A binder at this site on a thioesterase family protein faced two chemical problems: satisfying the backbone hydrogen bonds of an exposed strand edge, and covering a neighbouring surface where nonpolar and charged side chains lay close together.

Target sequence: MVIPVRTVIYTVTEKDSVRAIELSPEFCRHKPAVMASARLVAVCEWPCMEQLREGLGPHQCSLGVFQHLRHTGPIPIGARIALAARCVSRSGPYSEWEVEVHDGFELVGSAHLGFVVVDQAEFERRRLHGKHPAEARSPVAGQDHEDVRSIVGLGI

Starting minibinder, 65 residues: GSKSKYSVLYVVDLPIKDGKLEVTIREIDPDDPITKEELELIAKLLKAIGLTEMYEKLVEFIEKY

Predicted complex (target, then binder):
């Protein structure tokens, strides 16, 4: 049986480097200039989230619930990588995805990812409201301080 | 290519339409069309992960590209 696949081409830039992480200076001295694993996870989530977004209702968003990455090859800054994303399981609002990554020389990563689709206002009320600092609150549940869809392309 | 201001450059789908595999391309930057070399990178990936029917369809598409 043939199932559909979404593939994407992504260019790795300085923003993706392990050296761009704001941690102790030893990161820069003790690591080569390669793509950070955390950035590879975010990039793997993008084709999945983009495909989920196409099916969302006006009040819904998708959120990452787990990410399992195997980062098996180094990816230098400036590399062009291909990703192939497949939805492998779907149960109600929950879905699981597999993503494989190739840099033109070898497979460099694979990810198994889980996402849930929620009503955004309900999620903010039930799971998030009691965790916000009081300074960020508004009469409409922090809507002007929260923009999950615009900044969270990192798996939320 | 590399001159785009976007990090994701191309989306290439292999959908099933009327029981057949197709290839569809969406360029994120319309001024930066996908190259044959970029399509060949996707083909390497499909081959490496054992998606043989999709690999063969993409290779056929590339030959006409």
């Amino acid at each position: 049986m043939v199932i559909p696949v979404r593939t994407v081409i992504y260019t790795v830039t300085e923003k993706d480097s392990v050296r761009a992480i704001e941690l102790s200076p030893e990161f820069c001295r003790h690591k080569p200039a390669v793509m950070a694993s955390a950035r590879l996870v975010a990039v793997c989530e993008w084709p999945c989230m983009e495909q989920l977004r196409e099916g969302l209702g006006p009040h819904q968003c998708s959120l990452g619930v787990f990410q399992h990455l195997r980062h098996t090859g180094p990816i230098p800054i400036g590399a062009r990588i291909a990703l192939a994303a497949r939805c492998v399981s779907r149960s109600g609002p929950y879905s699981e995805w597999e993503v494989e990554v190739h840099d033109g020389f070898e497979l460099v990563g694979s990810a198994h990812l889980g996402f849930v689709v929620v009503d955004q206002a309900e999620f903010e009320r039930r799971r998030l409201h009691g965790k916000h600092p009081a300074e960020a609150r508004s009469p409409v549940a922090g809507q002007d301080h929260e923009d999950v869809r615009s900044i969270v392309g990192l798996g939320i | 290519g590399s001159k785009s201001k976007y990090s994701v450059l191309y989306v290439v789908d292999l959908p099933i339409k009327d029981g057949k595999l197709e290839v569809t391309i969406r360029e994120i930057d319309p001024d930066d069309p996908i190259t044959k070399e970029e399509l060949e990178l996707i083909a390497k990936l499909l081959k490496a992960i054992g998606l043989t029917e999709m690999y063969e369809k993409l290779v056929e598409f590339i030959e006409k590209y």

At the start, the binder's first strand paired with the target between Val5 and Thr11, while its first helix lay across the adjacent sheet. All structures and outcomes described here were computed, not measured. Each variant made several changes to the running best and was compared with it.

According to the structural model, changing leucine 14 to threonine, leucine 41 to arginine and isoleucine 42 to leucine greatly decreased binding. On the helix, Arg41 traded packing against target Ile9, Arg80, Ile81 and Ala82 for hydrogen bonds to the target backbone. The lost nonpolar cover probably outweighed small gains by Thr14 and Leu42.

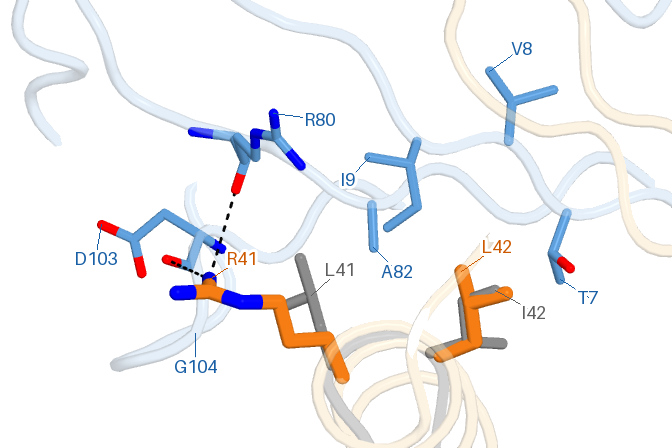
Leucine 41 to arginine and isoleucine 42 to leucine near target Ile9, Arg80 and Ala82, with old side chains gray, new ones orange and target residues blue. The close-ups each come from a single predicted structure, whose polar contacts are dashed; the discussion ignores those that don't recur across predictions.

If leucine 14 to glutamine, lysine 44 to leucine and isoleucine 49 to arginine were introduced, binding was predicted to weaken. Leu44 could not reproduce lysine's hydrogen bond to the backbone of target Gly104, and Arg49 lay against target Glu100 and Leu107 without forming a salt bridge. Either helix change may have contributed.

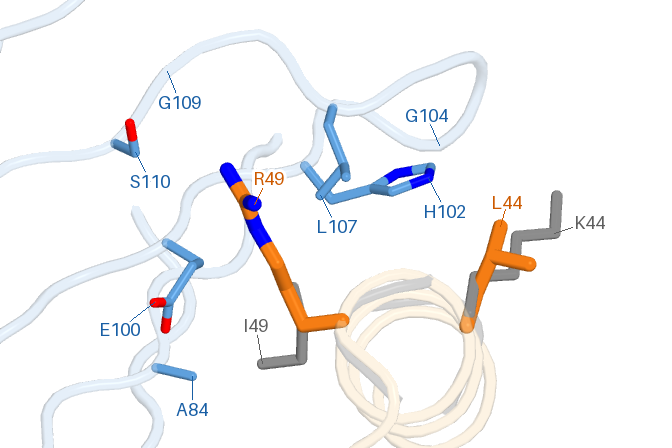
Isoleucine 49 to arginine and lysine 44 to leucine, with target Glu100, His102, Gly104 and Leu107.

After leucine 9 to alanine, leucine 41 to methionine and glutamate 53 to tryptophan, the modelled interface was plausibly as stable as before, and the starting design was retained. Ala9 kept the strand pairing, Met41 exchanged target Ile9 for Gly104, and position 53 on the second helix let go of target Val2.

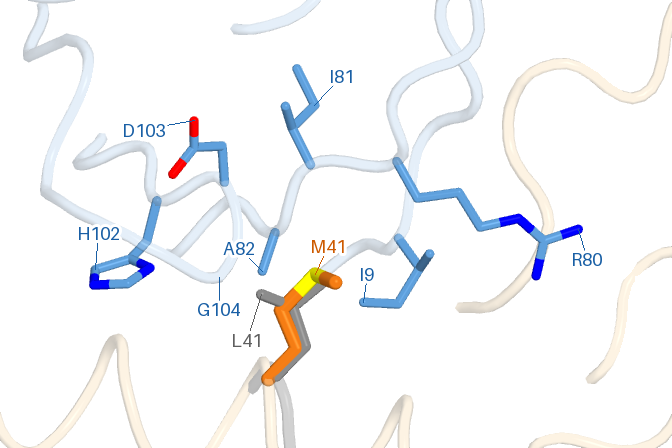
Leucine 41 to methionine, with target Ile9, Ala82 and Gly104.

The model indicated that leucine 9 to methionine, leucine 45 to phenylalanine and leucine 51 to valine sharply decreased binding. Phe45 reached target Val101 and Leu107, but its helix neighbours Leu41 and Lys44 lost packing, suggesting that the ring crowded the interface. The shorter Val51 scarcely reached target Arg86.

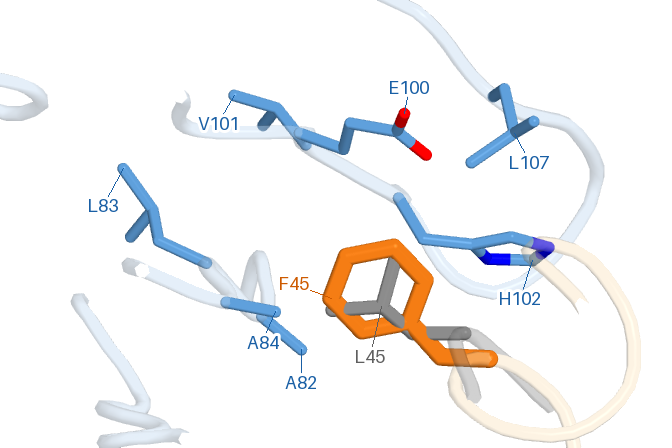
Leucine 45 to phenylalanine, with target Ala82, Ala84, Val101 and Leu107.

With leucine 9 to glutamine, threonine 24 to aspartate and glutamate 38 to histidine, binding was expected to improve, and this variant became the running best. Gln9 added a hydrogen bond to target Thr11, possibly reinforcing the strand pairing. His38 replaced a salt bridge to target Arg80 with a hydrogen bond and touched target Ile9. Asp24, on the second strand, made no lasting contact.

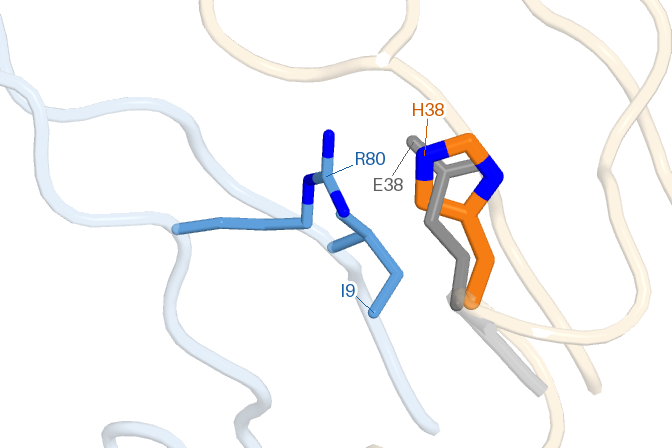
Glutamate 38 to histidine, with target Ile9 and Arg80.

The predicted interface after valine 8 to isoleucine, proline 15 to valine and histidine 38 to glutamate was plausibly more stable, and all three changes were carried forward. In the binder's loop, the longer Ile8 reached target Val8 as well as Tyr10 and Trp46. Val15 settled against target Val2 and Pro4, while Glu38 restored the salt bridge.

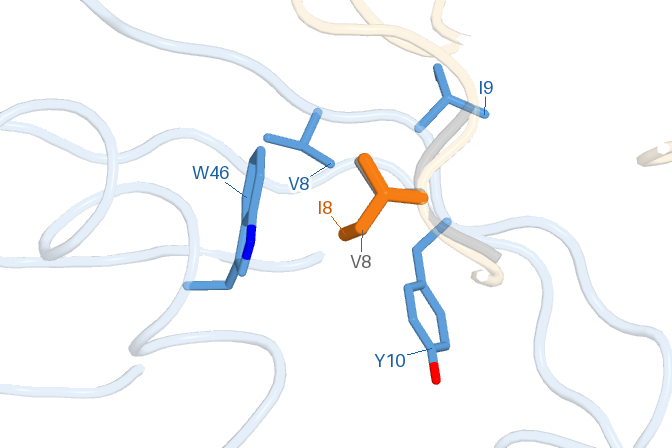
Valine 8 to isoleucine, with target Val8, Tyr10 and Trp46.

In the model, aspartate 13 to asparagine, valine 15 to proline and leucine 41 to phenylalanine decreased binding. Neutral Asn13 reduced a salt bridge with target Arg6 to a hydrogen bond, and Pro15 surrendered most of valine's packing. Phe41 gained target His102, Asp103 and Gly104 but left target Ile9.

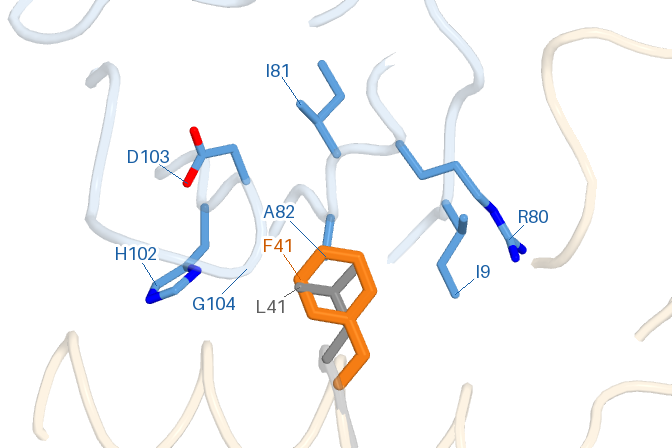
Leucine 41 to phenylalanine, with target Ile9, His102 and Gly104.

Introducing tyrosine 10 to histidine, arginine 26 to tyrosine and leucine 41 to tryptophan was predicted to improve binding, giving a new running best. Trp41 kept all of leucine's contacts, extended to target His102, Asp103 and Gly104, and hydrogen bonded to that histidine. In a binder loop, Tyr26 replaced a positive charge beside target Arg6 with a hydrogen bond. His10 preserved tyrosine's contacts. Both broader packing and relief of repulsion could have helped.

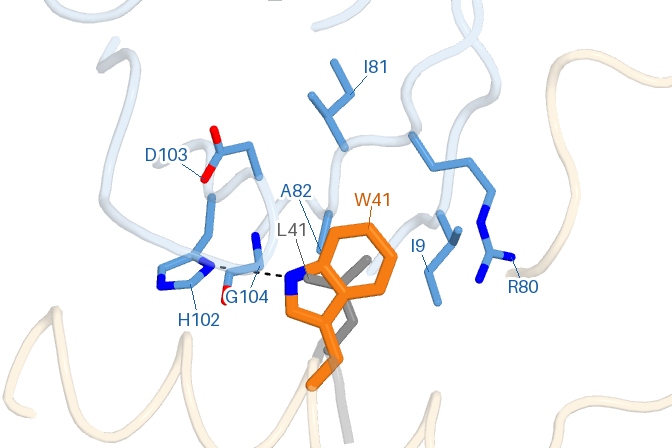
Leucine 41 to tryptophan, with target Ile9, Arg80 and His102.

Following lysine 5 to arginine, leucine 14 to phenylalanine and tyrosine 26 to methionine, the computed interface was plausibly far less stable. Phe14 added packing on target Val5 and Thr7, yet Val15 and Trp41 each lost contact area, perhaps because the ring shifted the binder. Met26 gave up the hydrogen bond to target Arg6, and Arg5 stayed unengaged.

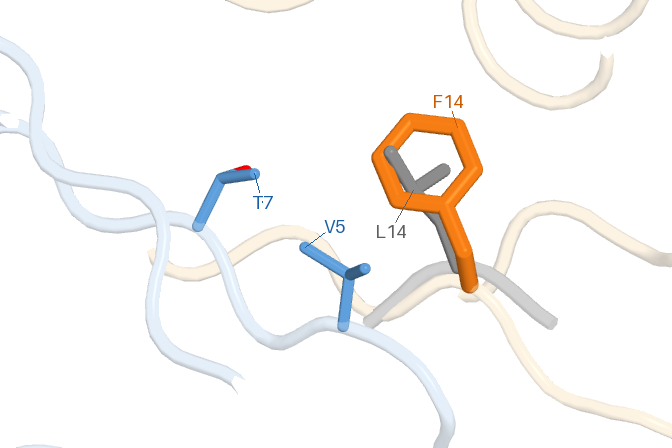
Leucine 14 to phenylalanine, with target Val5 and Thr7.

According to the model, isoleucine 8 to phenylalanine, tyrosine 26 to arginine and glutamate 38 to aspartate left binding about the same, so they were not kept. Phe8 reached target Val43, and Asp38 retained its salt bridge. Arg26 paired with target Glu54 but approached target Arg6, while Gln9 lost its side-chain hydrogen bonds. Gains and losses apparently cancelled.

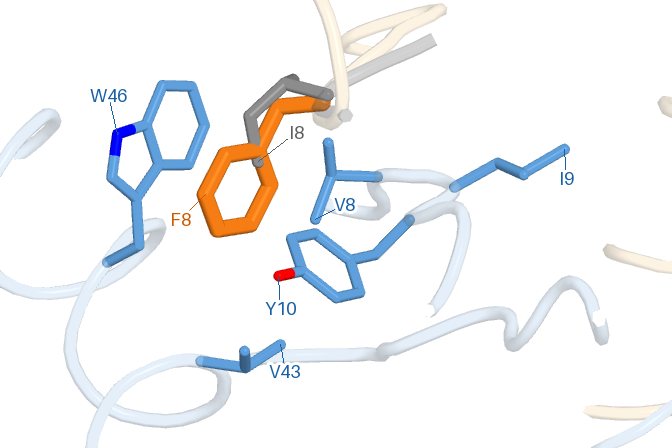
Isoleucine 8 to phenylalanine, with target Tyr10, Val43 and Trp46.

If serine 7 to asparagine, histidine 10 to tyrosine and tryptophan 41 to tyrosine were introduced, binding was expected to weaken greatly. Tyr41 hydrogen bonded to the target backbone but no longer covered target Ile9 and Ile81, and Tyr26 lost its bond to target Arg6. New polar contacts, including Asn7 with target Lys15, apparently could not compensate.

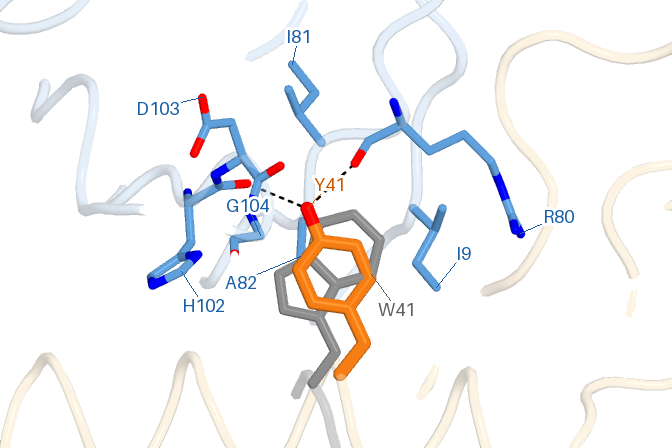
Tryptophan 41 to tyrosine, with target Ile9, Ile81 and His102.

The modelled interface after lysine 5 to arginine, tyrosine 26 to arginine and glutamate 38 to glycine was plausibly less stable. Arg26 again sat near the like charge of target Arg6, and this time the salt bridge to target Arg80 was gone. Glycine may also have loosened the helix, since Trp41 lost target Ile9 and His102.

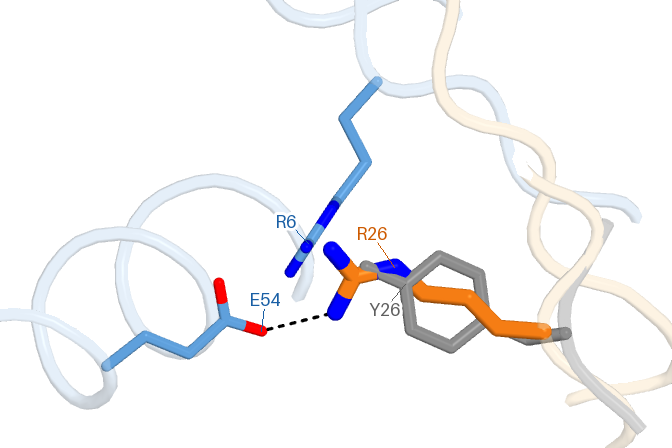
Tyrosine 26 to arginine, with target Arg6 and Glu54.

By the model's account, serine 7 to histidine, valine 12 to isoleucine and leucine 45 to isoleucine decreased binding. His7 and Ile12 maintained the backbone pairing, but Ile45 lost target Leu83, Ala84 and Glu100. Because isoleucine is leucine's isomer, branched nearer the backbone, shape probably mattered as well as size.

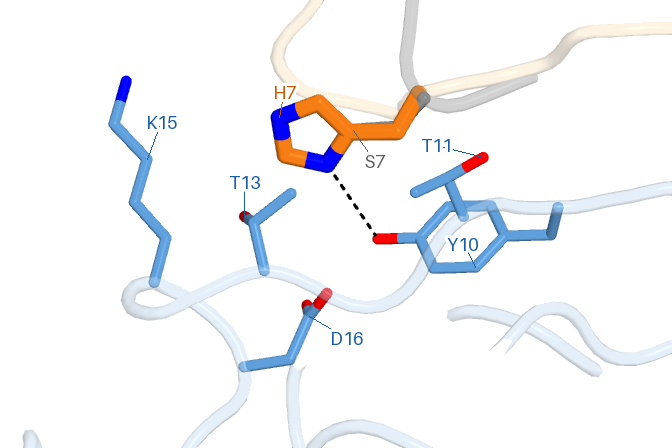
Serine 7 to histidine, with target Tyr10, Thr11 and Thr13.

With valine 11 to alanine, aspartate 13 to asparagine and alanine 48 to glutamate, binding was predicted to weaken. The two strand changes removed packing and a salt bridge at target Arg6. On the helix, Glu48 exchanged nonpolar contact with target Leu107 for a hydrogen bond to target His102, perhaps a poor return for stripping water from a charge.

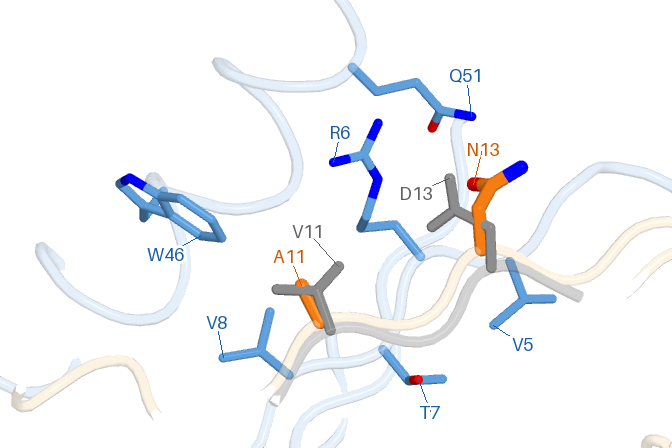
Valine 11 to alanine and aspartate 13 to asparagine, with target Arg6 and Trp46.

After leucine 45 to valine, isoleucine 49 to glutamine and leucine 51 to phenylalanine, the predicted interface was plausibly less stable. Val45, seemingly too short, reached only target Ala82 and His102, and Trp41 lost its hold on that histidine. Gln49 bonded to the backbone of target Ala84 but left target Leu107, while Phe51 stayed against target Arg86.

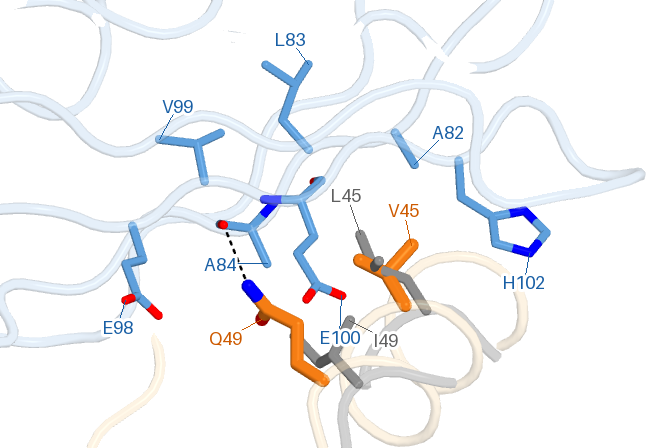
Leucine 45 to valine and isoleucine 49 to glutamine, with target Ala82, Ala84, Glu100 and His102.

The structural model suggested that leucine 14 to phenylalanine, lysine 44 to phenylalanine and leucine 45 to methionine greatly decreased binding. Phe44 forfeited the hydrogen bond to target Gly104, and Met45 lost target Glu100. Phe14 again coincided with Val15 leaving target Pro4, consistent with a displaced strand.

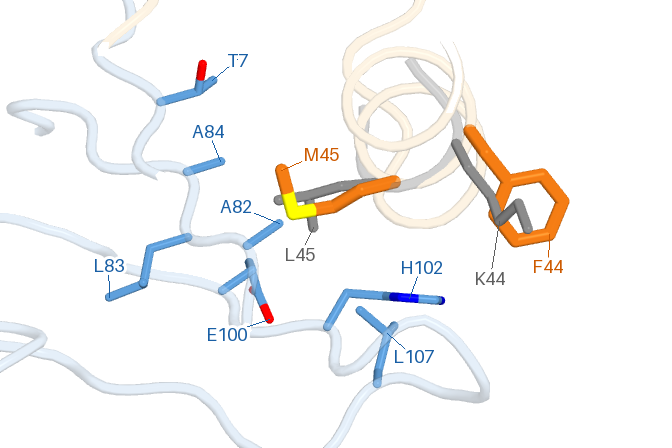
Leucine 45 to methionine and lysine 44 to phenylalanine, with target Ala82, Glu100 and His102.

Introducing lysine 5 to leucine, tyrosine 26 to glutamate and leucine 51 to methionine was expected to weaken binding. All three lay in loops. Despite its complementary charge, Glu26 failed to engage target Arg6 as tyrosine had. Met51 moved from target Arg86 to Val5, and the binder's Leu5 found no steady partner.

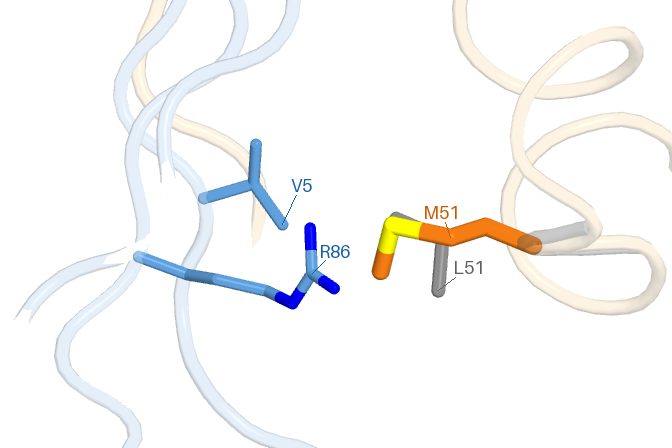
Leucine 51 to methionine, with target Val5 and Arg86.

The computed interface after histidine 10 to phenylalanine, valine 15 to isoleucine and tryptophan 41 to leucine was plausibly less stable. Both strand positions kept their contacts, whereas Leu41 fell short of target His102, Asp103 and Gly104. This pointed to the missing indole ring, although no variant tested it alone.

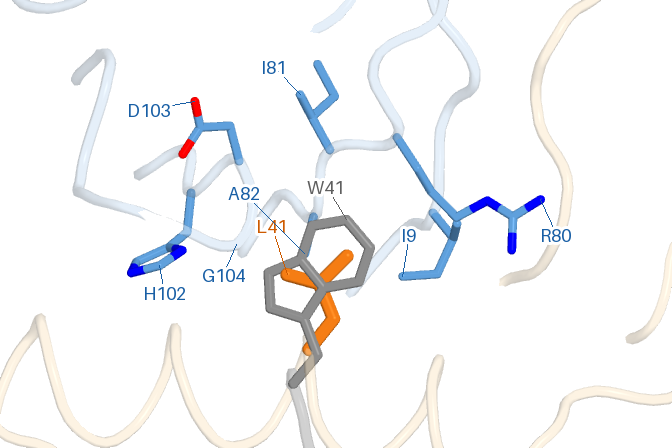
Tryptophan 41 to leucine, with target Ile9, His102, Asp103 and Gly104.

The overall best was the variant that introduced Trp41. It differed from the start by Ile8, Gln9, His10, Val15, Asp24, Tyr26 and Trp41, and was predicted to bind far better, with a confidently modelled interface.

Final sequence: GSKSKYSIQHVVDLVIKDGKLEVDIYEIDPDDPITKEELEWIAKLLKAIGLTEMYEKLVEFIEKY

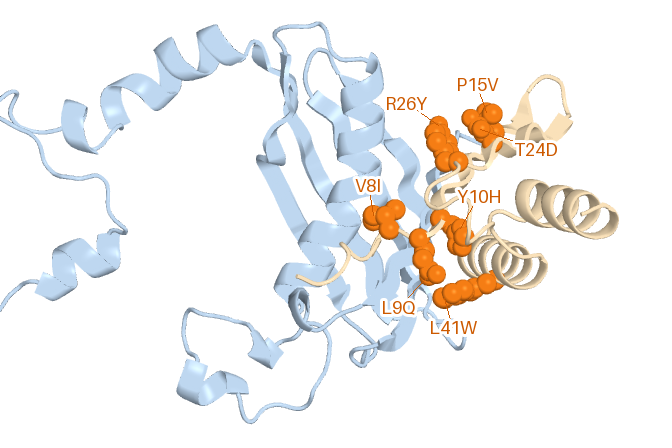
The final complex, with the target pale blue, the binder pale orange and side chains that differ from the start as orange spheres.

The predictions favored a binder paired with the target's strand edge through the backbones of positions 7, 9, 10, 12 and 14, supported by nonpolar side chains at 8, 11 and 15 and a hydrogen-bonding glutamine at 9. Acidic residues at 13 and 38 met target Arg6 and Arg80, respectively, and Tyr26 gave the former a neutral partner. On the helix, the favored set was Trp41 spanning target Ile9 and His102, Lys44 bonding to the target backbone, a snug Leu45, and nonpolar residues at 48 and 49 against target Leu107.

Since changes always came in groups, individual preferences remained inferences. With that limit, the predictions argued against replacing Leu14 or Leu45, neutralizing Asp13, making position 44 nonpolar, or trading nonpolar cover at position 41 for extra hydrogen bonds.